# Designing a minibinder for a PilZ domain-containing protein

The target is a PilZ domain-containing protein from Hyphomicrobiales.

Target sequence: MDDKRSDTRRRVLKAGTIAFGGGGISCTVRNLSEGGAALDVASPLGIPEQFDLMVEAEALSRPCQVIWRKERRIGVAFR

Starting binder sequence: MSDVDFLEAFLKKDNLKAYNKMKPYIKRMVRLYKERDLKELKKLMKKLKKIANKGTPRAIQLMLIFIDSRIEELEEEQ

Predicted complex (target, then binder):
């Protein structure tokens, strides 16, 4: 009875980079919309309130403002 | 729930009119998350997605992203 747990398809996960002050941190972009994104990171430590998000597959660089943090997840709004 | 407080402050500054329309959904989401009610959180997300189908204000887009993250968190706990 447990095989129904996989009925919901995962969205395509995109590789990204959180870029700031000469540094970069790898992330996974789980959700990407016109207004913002949700990011997974291995560690949220040292990530500033503002940074550029680079989405490798799309050659996209967007300035971001952090709007929430929880554990290894970060929500951002695009500026 | 300090991350919810930060989210609300941002949404309020970003678009007060949209924030006021979303406020009852935010209150419901906070309660359902505290209760660990995954089923009702998913129903709430479906309702918001229906609202979002027509040139969605940024506040609704960000709220959907927030709720989706909470749902994924609860799914991992179970």
């Amino acid at each position: 009875m447990d095989d129904k747990r996989s009925d919901t398809r995962r969205r395509v996960l995109k590789a990204g980079t959180i870029a700031f002050g000469g540094g970069g941190i790898s992330c996974t972009v789980r959700n990407l919309s016109e207004g913002g994104a949700a990011l997974d990171v291995a560690s949220p430590l040292g990530i500033p309130e503002q940074f550029d998000l680079m989405v490798e597959a799309e050659a996209l660089s967007r300035p971001c403002q952090v709007i929430w943090r929880k554990e290894r997840r970060i929500g951002v709004a695009f500026r | 729930m300090s991350d919810v407080d930060f989210l609300e402050a941002f949404l309020k500054k970003d678009n007060l009119k949209a924030y006021n329309k979303m406020k009852p959904y935010i209150k419901r989401m906070v309660r359902l998350y505290k209760e660990r009610d995954l089923k009702e959180l998913k129903k709430l997300m479906k309702k918001l997605k229906k609202i979002a189908n027509k040139g969605t204000p940024r506040a609704i887009q960000l709220m959907l992203i927030f709720i989706d993250s909470r749902i994924e968190e609860l799914e991992e706990e179970q």

None of these binders has been made or assayed, so every structure and outcome here is a prediction.

## Contacts with the target's strands

The first variant changes Ile65 to Tyr in binder helix 4, where the isoleucine lies against the target's Asn31, Gly36, Ala37 and Ala38. By the model, it is far less likely to bind, and the starting design remains the current lead. No reliable pose emerges. Glycine and alanine let a helix approach closely, so there is probably no room for a tyrosine ring.

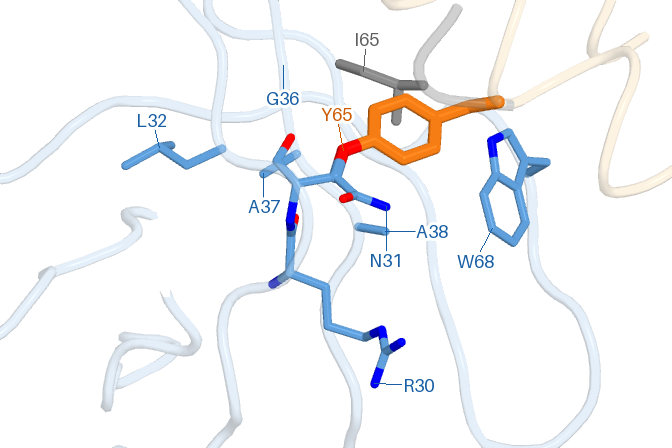
Ile65 to Tyr, with the old side chain in gray, the new one in orange and target residues, including Asn31 and Gly36 through Ala38, in blue. The close-ups each come from a single predicted structure, whose polar contacts are dashed; a bond that most other predictions lack is treated as absent in the text.

The next variant combines Tyr33 to Gly in helix 2 with Phe66 to Leu in helix 4. Tyr33 hydrogen-bonds to target Lys70, and Phe66 rests on target Trp68. Predicted binding becomes far less likely, and neither substitution is kept. The model cannot place this binder with confidence. Lost aromatic packing or a helix loosened by glycine could be responsible, but the effects cannot be separated.

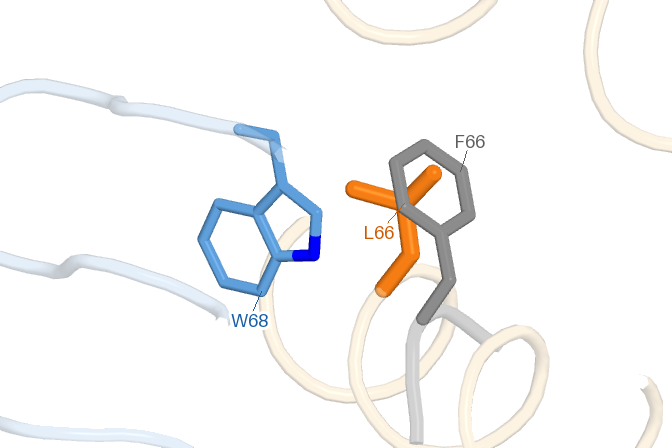
Phe66 to Leu beside target Trp68.

In helix 1, Phe6 to Gln replaces a ring that leans on target Ile67. The model finds this variant more likely to bind, and it becomes the current lead. Gln6 lies against target Trp68 and hydrogen-bonds to the backbone of target Arg69, a bond that a phenylalanine side chain cannot make and a plausible source of the gain. Elsewhere, binder Asp3, Gln61 and Ser69 gain contacts with target Trp68, Gly35 and Arg73, respectively.

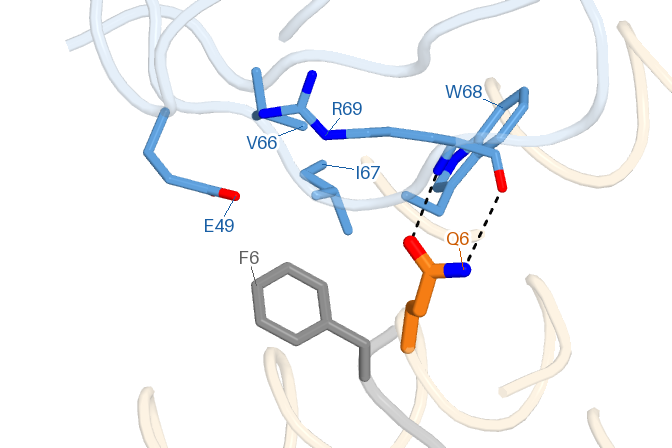
Phe6 to Gln near target Ile67, Trp68 and Arg69.

Ser2 to Asp alters a binder loop residue with no lasting target contact. The predicted chance of binding is about the same, so the current lead stands. Asp2 also finds no partner, which probably explains the indifference.

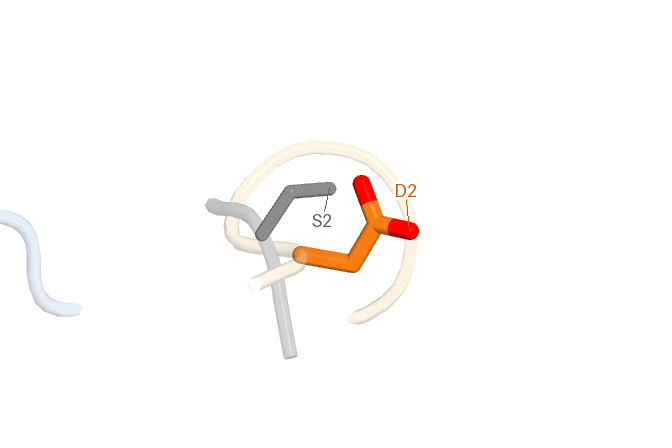
Ser2 to Asp, with no target residue near enough to show.

Ser69 to Asp changes a helix 4 residue that touches target Trp68 and hydrogen-bonds to target Arg73. By the model, binding is about as likely as before, and serine stays. Asp69 contacts both residues and forms a salt bridge with Arg73. Trading one polar interaction for another may bring little once the cost of stripping water from a charge is paid.

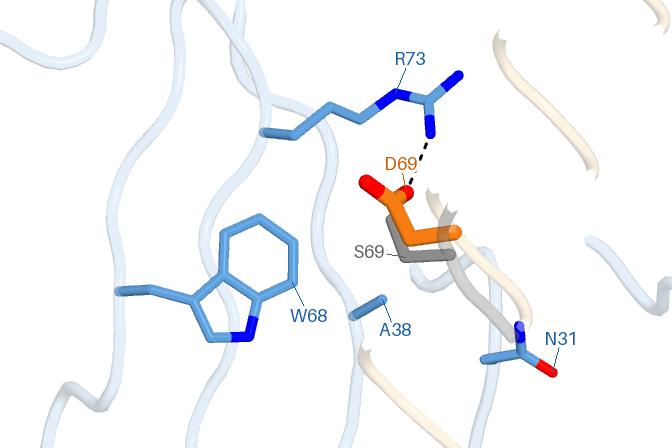
Ser69 to Asp near target Trp68 and Arg73.

Back in helix 1, Phe10 to Met replaces a ring lying on target Gln65 and Ile67. This variant is less likely to bind, by the model, and is set aside. Met10 keeps both partners, but helix 4 loses a hydrogen bond to target Gly35 and packing on Ala37 and Ala77, while gaining contact with Ile67. The rigid ring may seat the whole binder better than a flexible chain does.

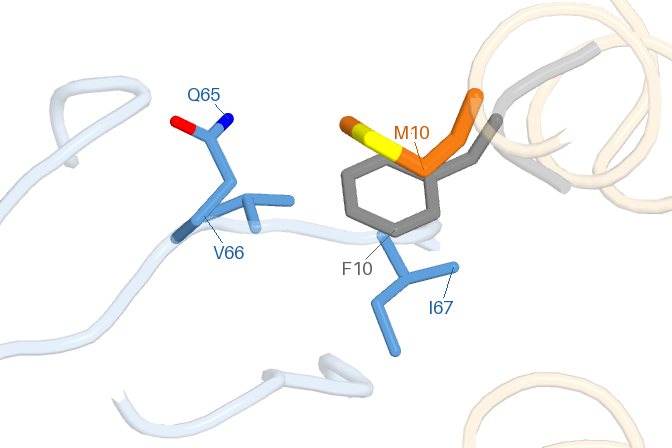
Phe10 to Met beside target Gln65, Val66 and Ile67.

## The charged rim

Lys42 to Phe, in helix 3, removes a positive charge close to target Arg9. The model sees essentially no change in the likelihood of binding, and the substitution is not kept. Phe42 makes no persistent contact, and binder Gln61 stops packing against target Gly35. Any repulsion from the lysine is probably too weak to matter.

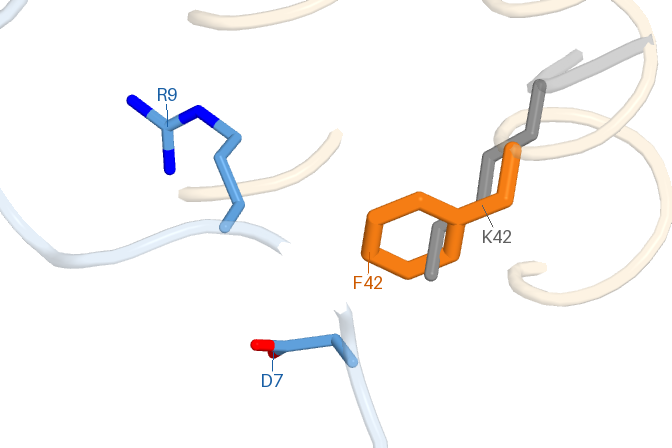
Lys42 to Phe near target Asp7 and Arg9.

Pro57 to Arg changes a helix 4 residue that has no regular partner on the target. Binding is more likely in the prediction, so this variant, which also carries Gln6, becomes the current lead. Arg57 forms a salt bridge with Glu34 in a target loop, although binder Asp3 leaves target Trp68. The long, positive side chain probably helps by reaching a charge that proline leaves unused.

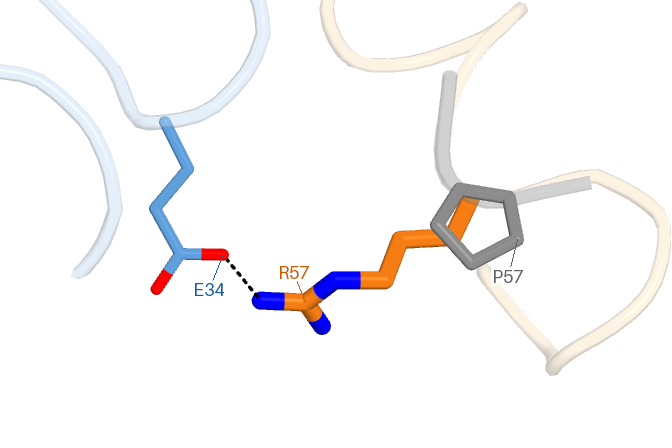
Pro57 to Arg near target Glu34, with the old binder superimposed on the new pose.

## Around the target's Trp68 and Lys70

Gln6 to Ile replaces the binder residue that touches target Trp68 and bonds to the Arg69 backbone. The model rates the variant less likely to bind, and glutamine stays. Ile6 settles on target Ile67, as phenylalanine does. New contacts, a backbone hydrogen bond from binder Leu7 to target Ile67 and packing of binder Arg70 on target Lys70, do not compensate. Both hydrophobic residues fare worse than glutamine, suggesting that its hydrogen bond and placement against Trp68 matter.

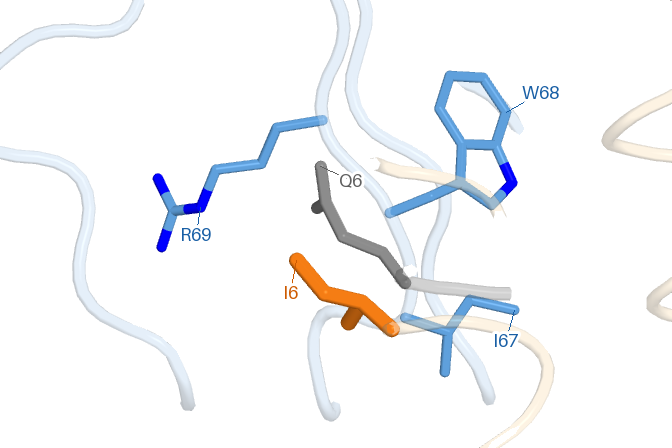
Gln6 to Ile beside target Ile67, Trp68 and Arg69.

Phe66 to Tyr adds a hydroxyl to the binder ring that meets target Trp68. Predicted binding is about equally likely, leaving the current lead in place. Tyr66 keeps the contact, and binder Leu7 now touches Trp68 too. Either aromatic ring seems to serve.

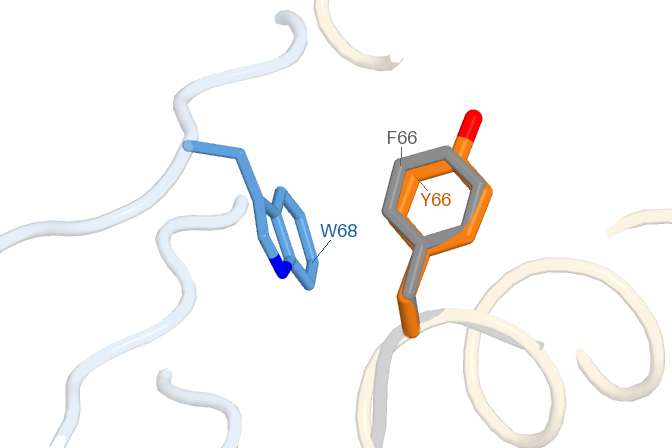
Phe66 to Tyr against target Trp68.

In helix 4, Arg70 to Tyr removes a positive charge near the target's Lys70. The variant is neither clearly more nor less likely to bind, by the model, and arginine stays. Tyr70 only grazes the lysine, which gains a salt bridge with binder Asp3. As at position 42, like charges on flexible side chains may cost little.

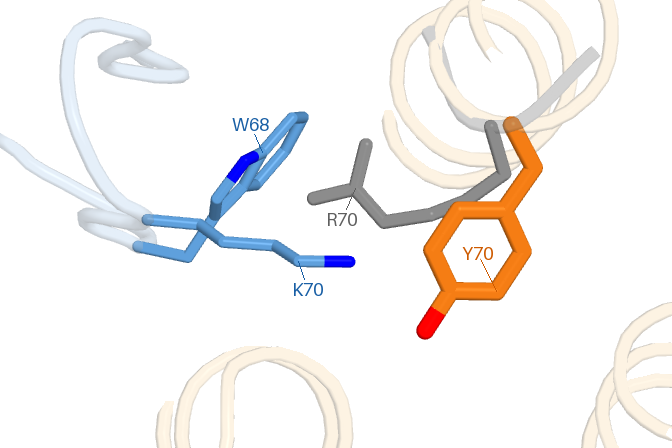
Binder Arg70 to Tyr near target Trp68 and Lys70.

Leu62 to Arg and Glu73 to Leu come together in helix 4. Leu62 covers target Ile67 and Ala77, while Glu73 forms a salt bridge with target Lys70. The pair makes binding less likely in the model and is dropped. Arg62 keeps both contacts but brings a charge to a nonpolar patch. Leu73 merely brushes target Arg73, and Lys70 loses both the salt bridge and its hydrogen bond with binder Tyr33. Either substitution could explain the decline.

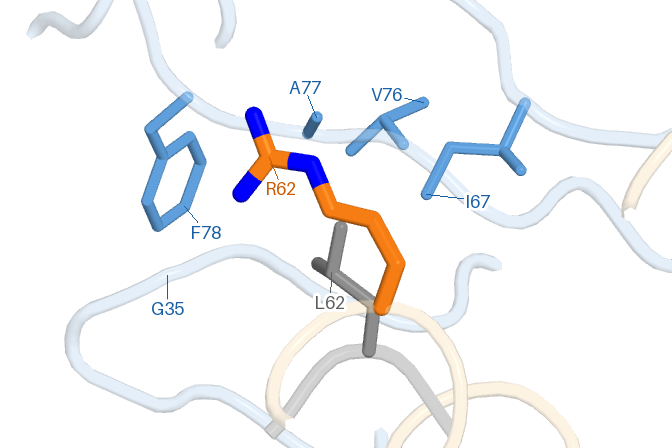
Leu62 to Arg near target Ile67 and Ala77.

Another variant pairs Asp3 to Pro in helix 1 with Met45 to Arg in helix 3. Asp3 touches target Lys70, whereas Met45 has no stable target contact. By the model, this design is more likely to bind, and both substitutions enter the current lead. Pro3 still touches Lys70, and Arg45 remains unengaged. Binder Leu7 and Ile65 gain packing on target Trp68 and Asn31, respectively, while binder Phe10 leaves target Gln65 and binder Tyr33 loses its bond to Lys70. Proline may steady the start of its helix, or arginine may suit the binder's surface, but neither can be credited alone.

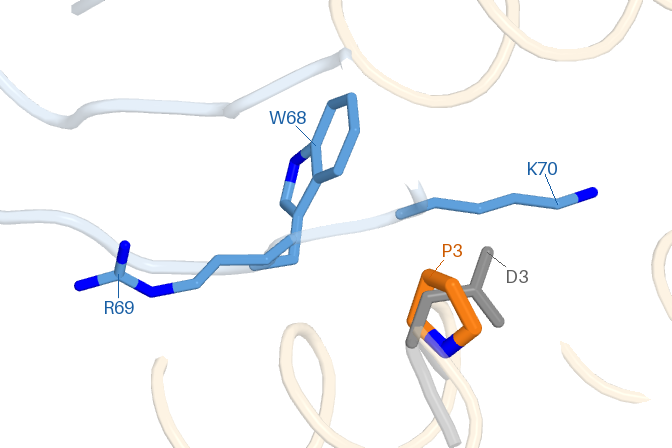
Asp3 to Pro near target Trp68, Arg69 and Lys70.

## Polar contacts and the supporting helices

Pro3 to Gln is combined with Gln61 to Tyr in helix 4. The proline rests on target Lys70, and Gln61 hydrogen-bonds to the backbone of target Gly35. The model judges binding less likely, so the current lead holds. Gln3 touches target Trp68 and Lys70. Tyr61 lies against target Glu34 and Gly35, hydrogen-bonding to Glu34 instead. Losing the backbone bond, along with the bond from binder Asp68 to target Asn31, may outweigh these contacts, though removing the proline could also matter.

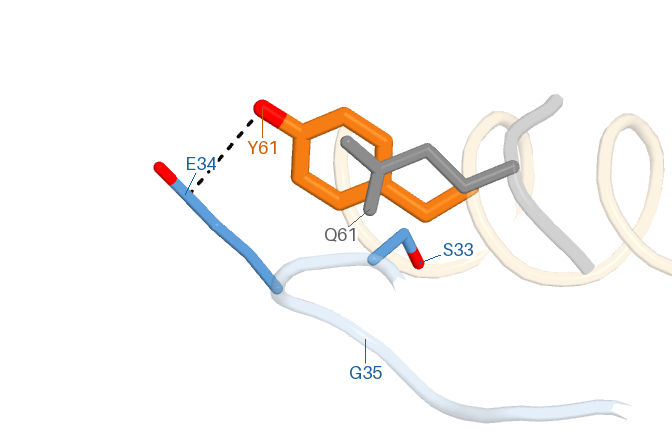
Gln61 to Tyr beside target Ser33, Glu34 and Gly35.

Met22 to Leu changes a helix 2 residue that does not engage the target. The modelled likelihood of binding hardly moves, and methionine stays. Leu22 makes no lasting contact either, and one hydrophobic side chain presumably stands in for the other.

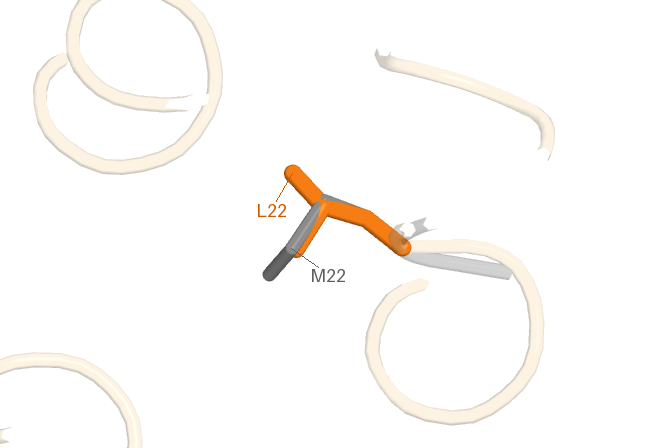
Met22 to Leu, with no target residue within drawing range.

Asp68 to Phe and Glu73 to Lys replace two acidic residues of helix 4. Asp68 hydrogen-bonds to target Asn31, and Glu73 pairs with target Lys70. This variant is far less likely to bind, by the model, and is not kept. Phe68 lies on target Arg30 and Asn31 without the hydrogen bond, while Lys73 gives up the salt bridge and scarcely reaches target Glu71. Removing negative charge and adding positive charge opposite a basic surface probably hurts, although each substitution's share is unknown.

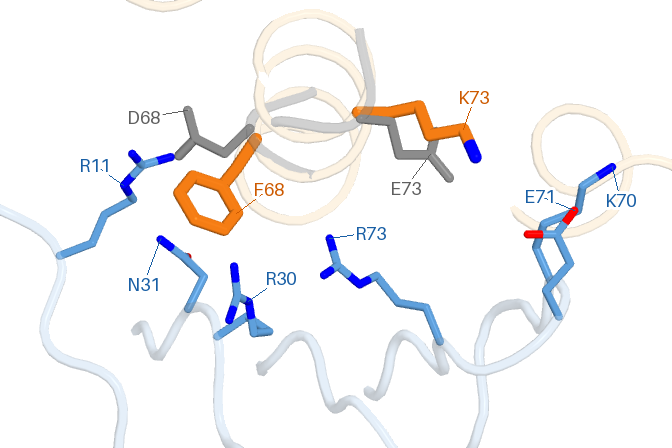
Asp68 to Phe and Glu73 to Lys near target Arg30, Asn31, Lys70, Glu71 and Arg73.

## The whole interface

The best design carries Asp3 to Pro, Phe6 to Gln, Met45 to Arg and Pro57 to Arg. By the model, it is far more likely to bind than the starting design, and its interface is predicted with confidence.

Final binder sequence: MSPVDQLEAFLKKDNLKAYNKMKPYIKRMVRLYKERDLKELKKLRKKLKKIANKGTRRAIQLMLIFIDSRIEELEEEQ

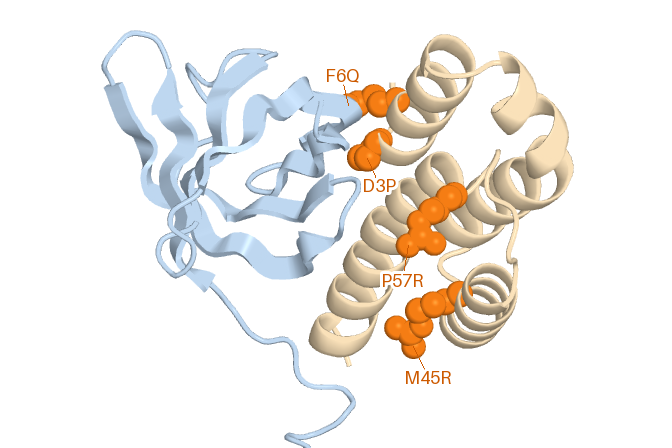
The final complex, with the target in pale blue, the binder in pale orange and side chains that differ from the start as orange spheres.

The predictions favor an interface carried by binder helices 1 and 4, with a closely fitted nonpolar center. A compact hydrophobic residue, Ile65, covers target Gly36 through Ala38. Aromatic Phe10 and aliphatic Leu62 cover target Ile67 and Ala77, while Leu7 and an aromatic ring at position 66, Phe or Tyr, meet target Trp68.

Around this center, the model favors polar side chains with specific partners. Single substitutions support glutamine at position 6 for the target's Arg69 backbone and arginine at 57 for target Glu34, and either serine or aspartate at 69 serves target Arg73. The best design also bonds binder Arg58 and Gln61 to the backbone of target Phe78 and Gly35. Its acidic residues pair Asp68 with target Asn31, Glu72 with target Arg11, Arg30 and Arg73, and Glu73 with target Lys70, though none of these is varied alone. Pro3 and Arg45 are supported only as a pair.

The predictions argue against a bulky ring at binder position 65, methionine at 10 and hydrophobic residues at 6. Less certainly, because the evidence comes from paired substitutions, they disfavor a charge at 62, tyrosine at 61, removing the rings at 33 and 66 together, and giving up the acids at 68 and 73.